User: How can a nanobody grip a surface where exposed hydrophobic side chains lie among acidic ones and backbone groups that need hydrogen-bond partners? The target is a Bifidobacterium toxin.

Target sequence: MPPYVLDPSPILCHNITVNIFPSALKHGIEPDDAMYVVEHPLRDLVLREDPLKVLYLGISPDGLPLEVVVADTSRGPALIHAMRMRTQYVKLLEGGRQWT

Starting nanobody: EVQLVESGGGVVQPGGSLRLSCAASGFTDDSPVMYWYRQAAGIERELIAAINIYGYTYYVDSVKGRFTISRDNSENTMYLQMNSLRAEDTGLYYCARTEPPSGGVSIFLRSHLSWGQGTLVTVSS

This is the structural model for those sequences.
Amino acid sequence: MPPYVLDPSPILCHNITVNIFPSALKHGIEPDDAMYVVEHPLRDLVLREDPLKVLYLGISPDGLPLEVVVADTSRGPALIHAMRMRTQYVKLLEGGRQWT
Amino acid sequence: EVQLVESGGGVVQPGGSLRLSCAASGFTDDSPVMYWYRQAAGIERELIAAINIYGYTYYVDSVKGRFTISRDNSENTMYLQMNSLRAEDTGLYYCARTEPPSGGVSIFLRSHLSWGQGTLVTVSS
Repeated sequence: MPPYVLDPSPILCHNITVNIFPSALKHGIEPDDAMYVVEHPLRDLVLREDPLKVLYLGISPDGLPLEVVVADTSRGPALIHAMRMRTQYVKLLEGGRQWT
Repeated sequence: EVQLVESGGGVVQPGGSLRLSCAASGFTDDSPVMYWYRQAAGIERELIAAINIYGYTYYVDSVKGRFTISRDNSENTMYLQMNSLRAEDTGLYYCARTEPPSGGVSIFLRSHLSWGQGTLVTVSS
């Protein structure tokens, strides 16, 4: 049984293979658009340290504001959530928290 | 070596206009989102606008309709046109972009921005 049963195929991001979980497809966001936000976020927030889970907020290549979650899993990093950014996170961006 | 260099800041009266530029060099990736931030005295830097490689933009509410971000990908230059300037727009303006990931290091790490030195905008009578 090949380990490649998941569709769509994993995404290579800067030499890291990122698995695409079914939960990330639930809201109709293209995985490539979600990964663009992961690579170029307006903001990131660590949701949990162990196992690592990070929320990314940004704009997709076609201008859609997205919220995206990537998490560590036993099979490596996985895109587990992607959807149009909810209002609470839009307000957080307008609050101006800085990267450092 | 990567660099971001802002220019175009100055002193202007309320209601006036300025155009800021940000020249980027030394980066090896070609799809970044680029950002303008500003910092008033005693306040943390705040994001004010962003633009992706395809020209889609994001603005915070306080600058919508007054500021326009744009980019010239052929010159690796981003601009901020600031119209209808107000005293509260006074501050140090920074351009920024995401750093390229180093050597394929995990995308789970918090994003790091590369920053310019800043260009000062003063709006005063």

Reply: It has to cover the nonpolar patches while compensating polar groups for the water they lose. All structures here are predicted, and every outcome comes from scoring their interfaces, with nothing measured. Numbering runs sequentially along each chain, and residues are the binder's unless assigned to the target.

User: The first candidate combines V33->N and R110->T. In CDR1, V33 rests against target Y36 and H40; in CDR3, R110 forms a salt bridge with target D44. What happens?

Reply: It ranks worse than the start, which remains the parent sequence. No reliable pose emerges. Losing either nonpolar contact or the charge pair could be responsible.

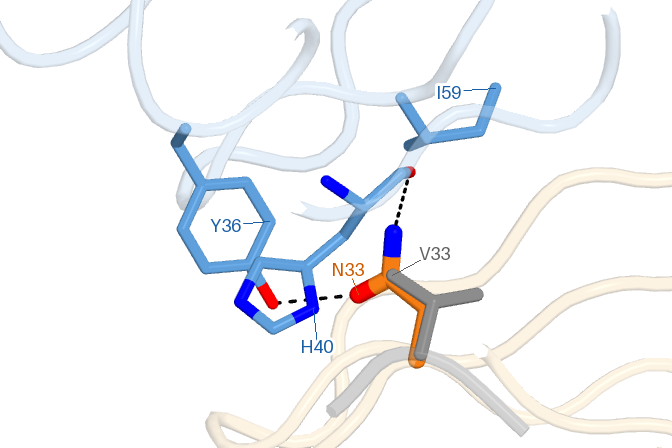
V33->N beside target Y36, H40 and I59, with the old side chain gray, the new one orange and target residues blue. The close-ups each come from a single predicted structure, whose polar contacts are dashed; the text follows the consensus of the predictions, so the two can differ.

User: What about R110->Y with Y56->H? The binder's Y56, in CDR2, lies against target P61, D62 and G63.

Reply: Predicted affinity is lower, and the binder's placement is uncertain. Both candidates so far remove R110, suggesting that its salt bridge matters, though neither isolates it.

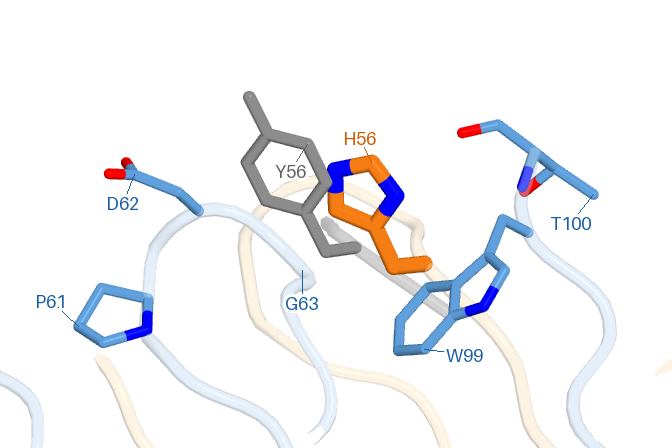
Y56->H near target P61, D62 and G63.

User: T98 in CDR3 touches and hydrogen-bonds to target H40. How does T98->Q fare?

Reply: It ranks about the same, so T98 stays. Glutamine contacts target H40 and P41 without that bond, and the added packing may offset the loss.

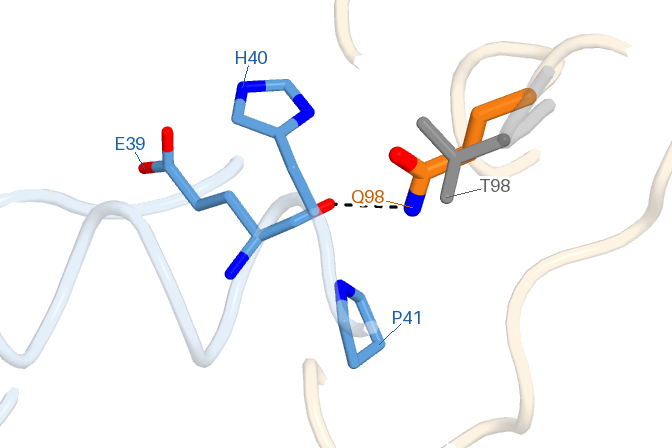
T98->Q with target E39, H40 and P41.

User: N52 in CDR2 touches target Y36 and hydrogen-bonds to the backbone of target S60 and P61. What does N52->T do?

Reply: Predicted affinity is far higher, making this the parent sequence. Threonine keeps the Y36 contact and P61 bond while packing against target I59 and P61. Neighbouring I53 gains a backbone hydrogen bond to target Y36. Threonine probably fits because it offers both a methyl group and a hydroxyl in little space.

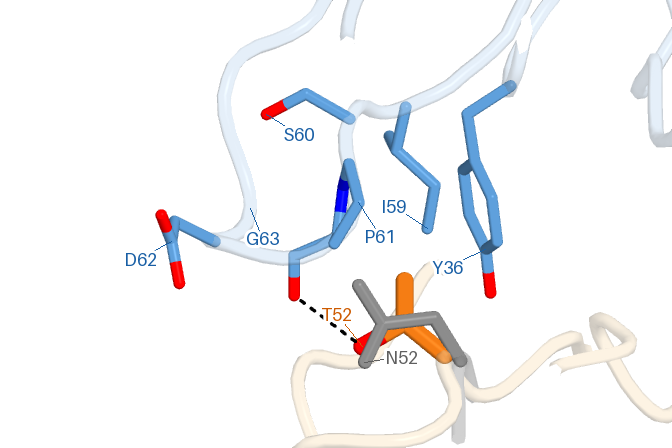
N52->T among target Y36, I59, S60 and P61.

User: Next come V105->A and S111->M in CDR3. In the current parent, V105 grazes target I16, and S111 only brushes target V38, E39 and P41.

Reply: The pair ranks higher, and both are carried forward. A105 remains marginal, while M111 lies against target P41 and L42 and makes a backbone hydrogen bond to target D44. Methionine's nonpolar reach is a plausible cause, but the two effects are not separated.

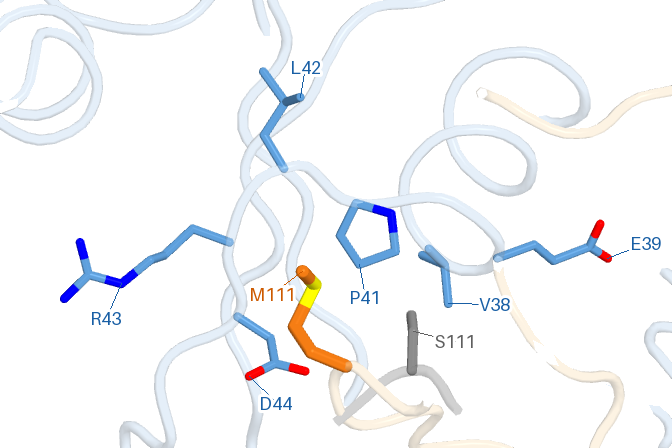
S111->M near target P41, L42 and D44.

User: And T52->Y with Y56->H? T52 sits among target Y36, I59 and P61, while the binder's Y56 covers target D62 and G63.

Reply: This candidate is inferior by the score. Y52 hydrogen-bonds to the target backbone at H40 and I59, and H56 does so at P61 and G63. However, the binder shifts, and CDR1 loses contacts with target Y36 and H40. Tyrosine may be too bulky at 52, although histidine could also contribute.

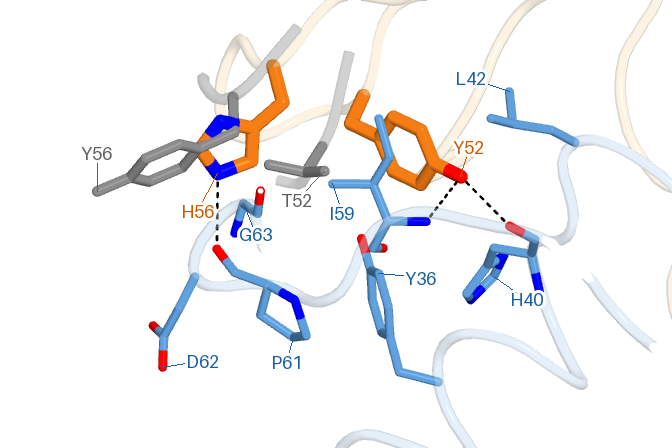
T52->Y and Y56->H with target Y36, H40, I59, P61 and G63.

User: Y58 in CDR2 contacts target L42 and L93 and hydrogen-bonds to the latter's backbone. What follows from Y58->F?

Reply: It is predicted to strengthen binding and joins the parent sequence. The ring keeps both leucine contacts and adds target E94, while CDR3 contacts rearrange. Perhaps the hydroxyl's bond does not repay the cost of shedding water beside these leucines.

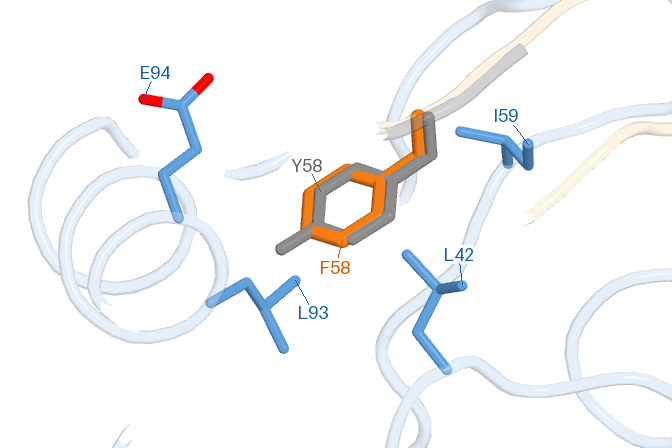
Y58->F beside target L42, L93 and E94.

User: Consider I53->V with P101->R. I53 touches target Y36 and makes a backbone hydrogen bond to it; P101 in CDR3 leans on target H14.

Reply: The ranking hardly moves, and neither is kept. Valine preserves both interactions, as expected for a similar side chain. Arginine trades the H14 contact for hydrogen bonds to the target backbone at V38 and E39, possibly an even exchange.

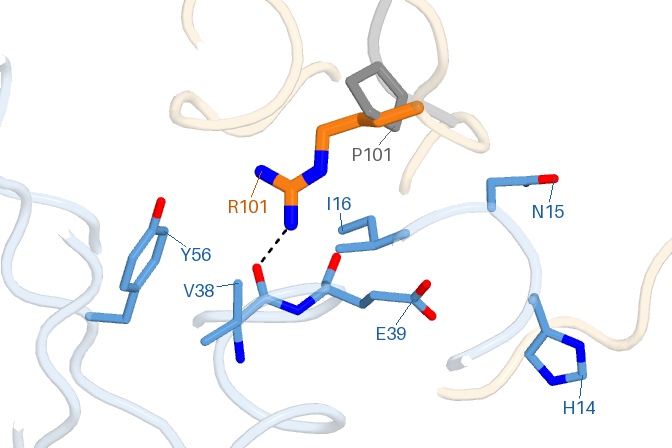
P101->R near target H14, V38 and E39.

User: I107 in CDR3 now has no consistent target partner. Does I107->L matter?

Reply: Predicted affinity is essentially unchanged, so I107 remains. Leucine reaches target I16 and P77, but these contacts seem to add little.

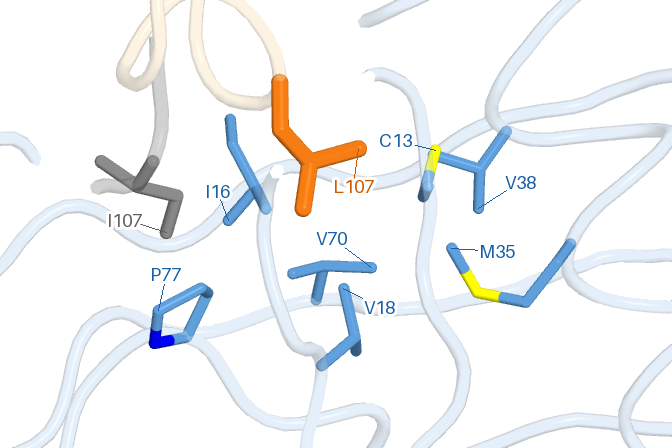
I107->L near target I16 and P77, with the old binder overlaid on the new pose.

User: T57 in CDR2 makes only glancing contact with target I59. How about T57->Y?

Reply: It ranks far worse. Tyrosine finds no stable partner, and the binder moves, losing the S31 and V33 contacts with target Y36 and the Y35 bond to target H40. The large ring may be incompatible with the parent's seating.

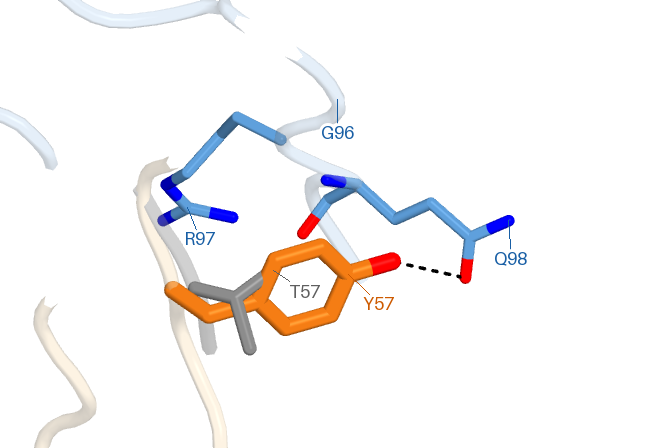
T57->Y near target G96, R97 and Q98, with the old binder overlaid on the new pose.

User: Suppose P32->S accompanies L109->K. P32 in CDR1 skims target Y36 and H40, and L109 in CDR3 makes a backbone hydrogen bond to target Y56.

Reply: The candidate is about level with the parent sequence, which stands. Serine hydrogen-bonds to target H40, lysine makes only faint contacts, and R110 loses packing against target D44 and V54. Gains and losses may cancel.

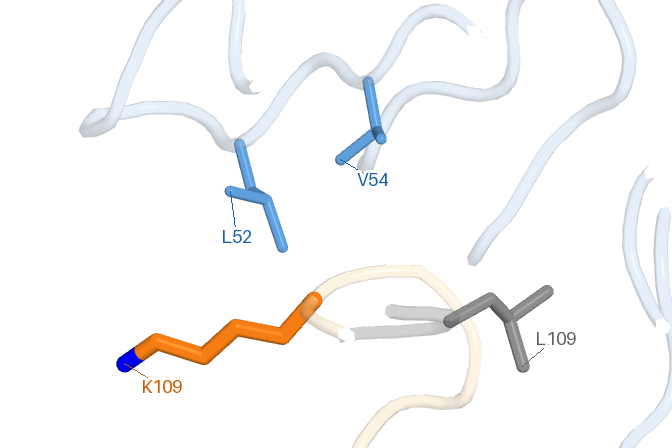
L109->K near target L52 and V54, with the old binder overlaid on the new pose.

User: What of Y35->F with R110->P? Y35 in CDR1 hydrogen-bonds to the target backbone at H40 and P41 and touches P41 and L42. R110 pairs with target D44 and lies along V46 and V54.

Reply: Together they are predicted to weaken binding. The pose changes, F35 retains only target L42, and proline scarcely reaches target D44. The missing hydroxyl, the lost salt bridge or proline's backbone constraint could each contribute.

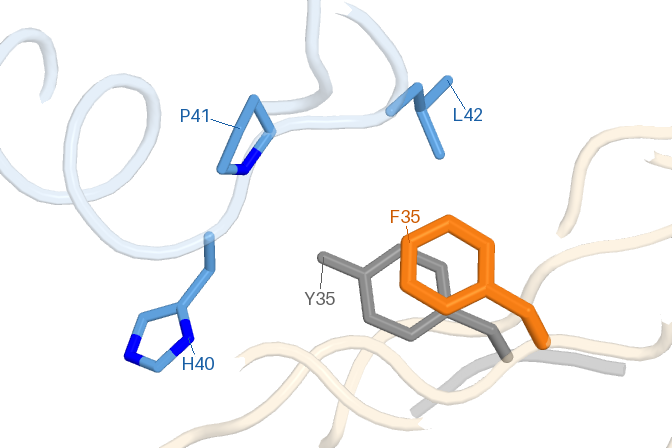
Y35->F beside target H40, P41 and L42.

User: M111 touches target P41 and makes a backbone hydrogen bond to target D44. Where does M111->V rank?

Reply: Roughly alongside the parent, so methionine stays. Valine lacks the bond but still covers target P41, suggesting that a smaller nonpolar group suffices.

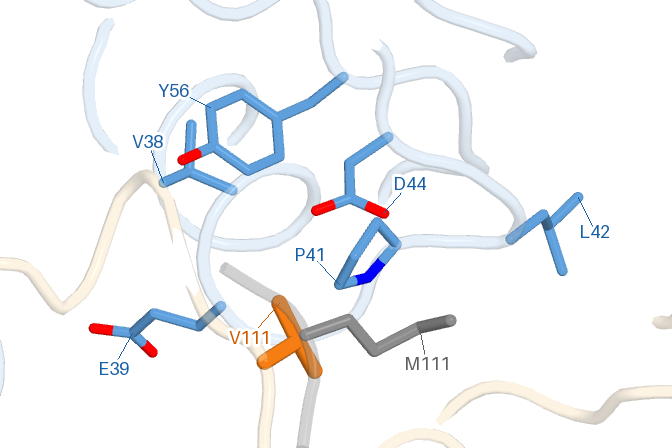
M111->V with target P41, L42 and D44.

User: F58 contacts target L42, L93 and E94. What does F58->L give?

Reply: Lower predicted affinity. Leucine touches target L42 and I59 but loses L93 and E94. The ring's length probably lets it span the gap to that target helix.

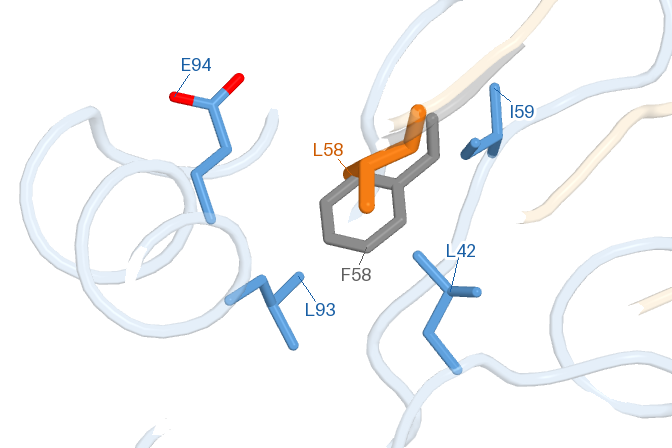
F58->L among target L42, I59, L93 and E94.

User: And Y35->D, replacing the tyrosine that meets target H40, P41 and L42?

Reply: It ranks far lower, with no dependable pose from which to read contacts. Aspartate probably cannot replace tyrosine's reach, ring or hydrogen-bond donor, and its charge would be costly to bury.

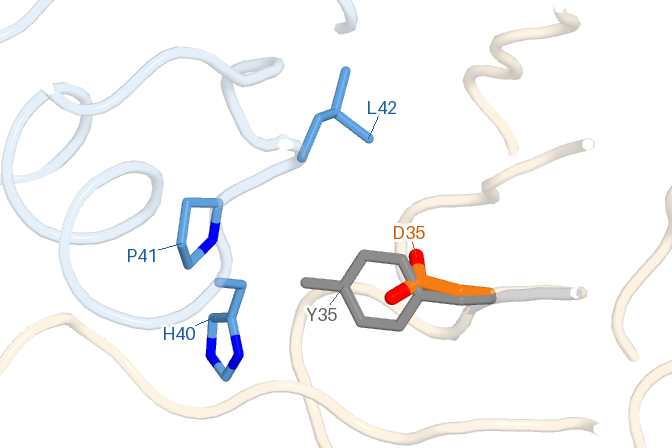
Y35->D overlaid on the parent's pose beside target H40, P41 and L42.

User: P32 has only slight contact with target Y36 and H40. How does P32->N compare?

Reply: The score makes little distinction, and proline is retained. Asparagine touches and hydrogen-bonds to target H40. As with serine, the new bond may merely replace one to water.

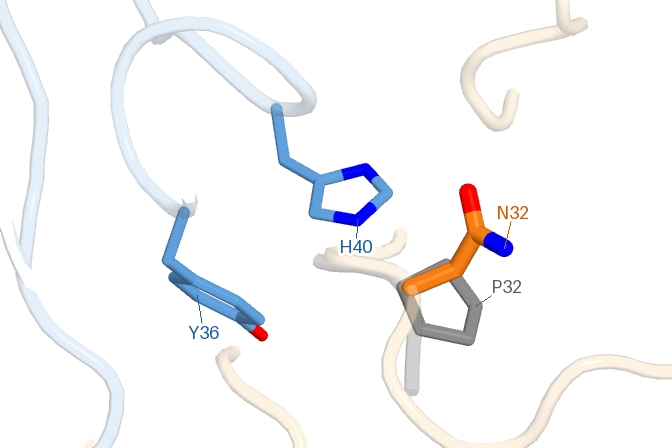
P32->N beside target Y36 and H40.

User: T98 now hydrogen-bonds to target H40 and the backbone of target E39. What about T98->D?

Reply: Predicted affinity is far lower, and no trustworthy placement is found. Since neutral glutamine is tolerated in an earlier parent, a negative charge near target E39 is the likely problem.

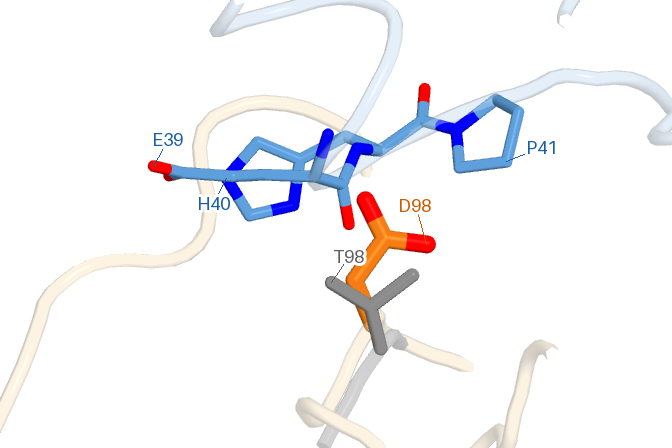
T98->D overlaid on the parent's pose beside target E39, H40 and P41.

User: Which design ranks highest overall?

Reply: The one carrying N52->T, Y58->F, V105->A and S111->M. It ranks far better than the start, with a confidently predicted interface.

Its sequence: EVQLVESGGGVVQPGGSLRLSCAASGFTDDSPVMYWYRQAAGIERELIAAITIYGYTFYVDSVKGRFTISRDNSENTMYLQMNSLRAEDTGLYYCARTEPPSGGASIFLRMHLSWGQGTLVTVSS

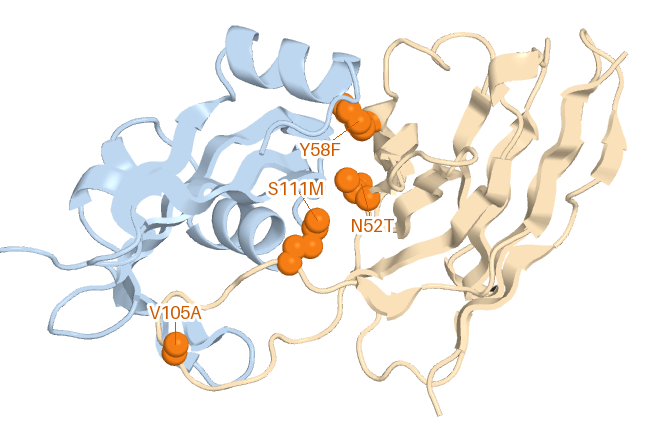
The whole complex, with the target pale blue, the binder pale orange and side chains that differ from the start as orange spheres.

User: What does this target want from a binder?

Reply: The predictions favor close packing around the target's Y36, H40 to L42, and I59 to P61. On the binder, that means compact threonine at 52, tyrosine at 35 to bond with the target backbone, phenylalanine at 58 to span target L42 and L93, and a neutral polar residue at 98. Less certainly, because the evidence involves paired substitutions, they favor valine at 33, tyrosine at 56, arginine at 110 facing target D44, and a nonpolar residue at 111.

They disfavor aspartate at 35 or 98, leucine at 58, and a bulky ring at 57 and possibly 52. Extra contacts at 32 or 107 bring no clear predicted gain, and candidates that pull CDR1 away from target Y36 rank lower even when they form new hydrogen bonds.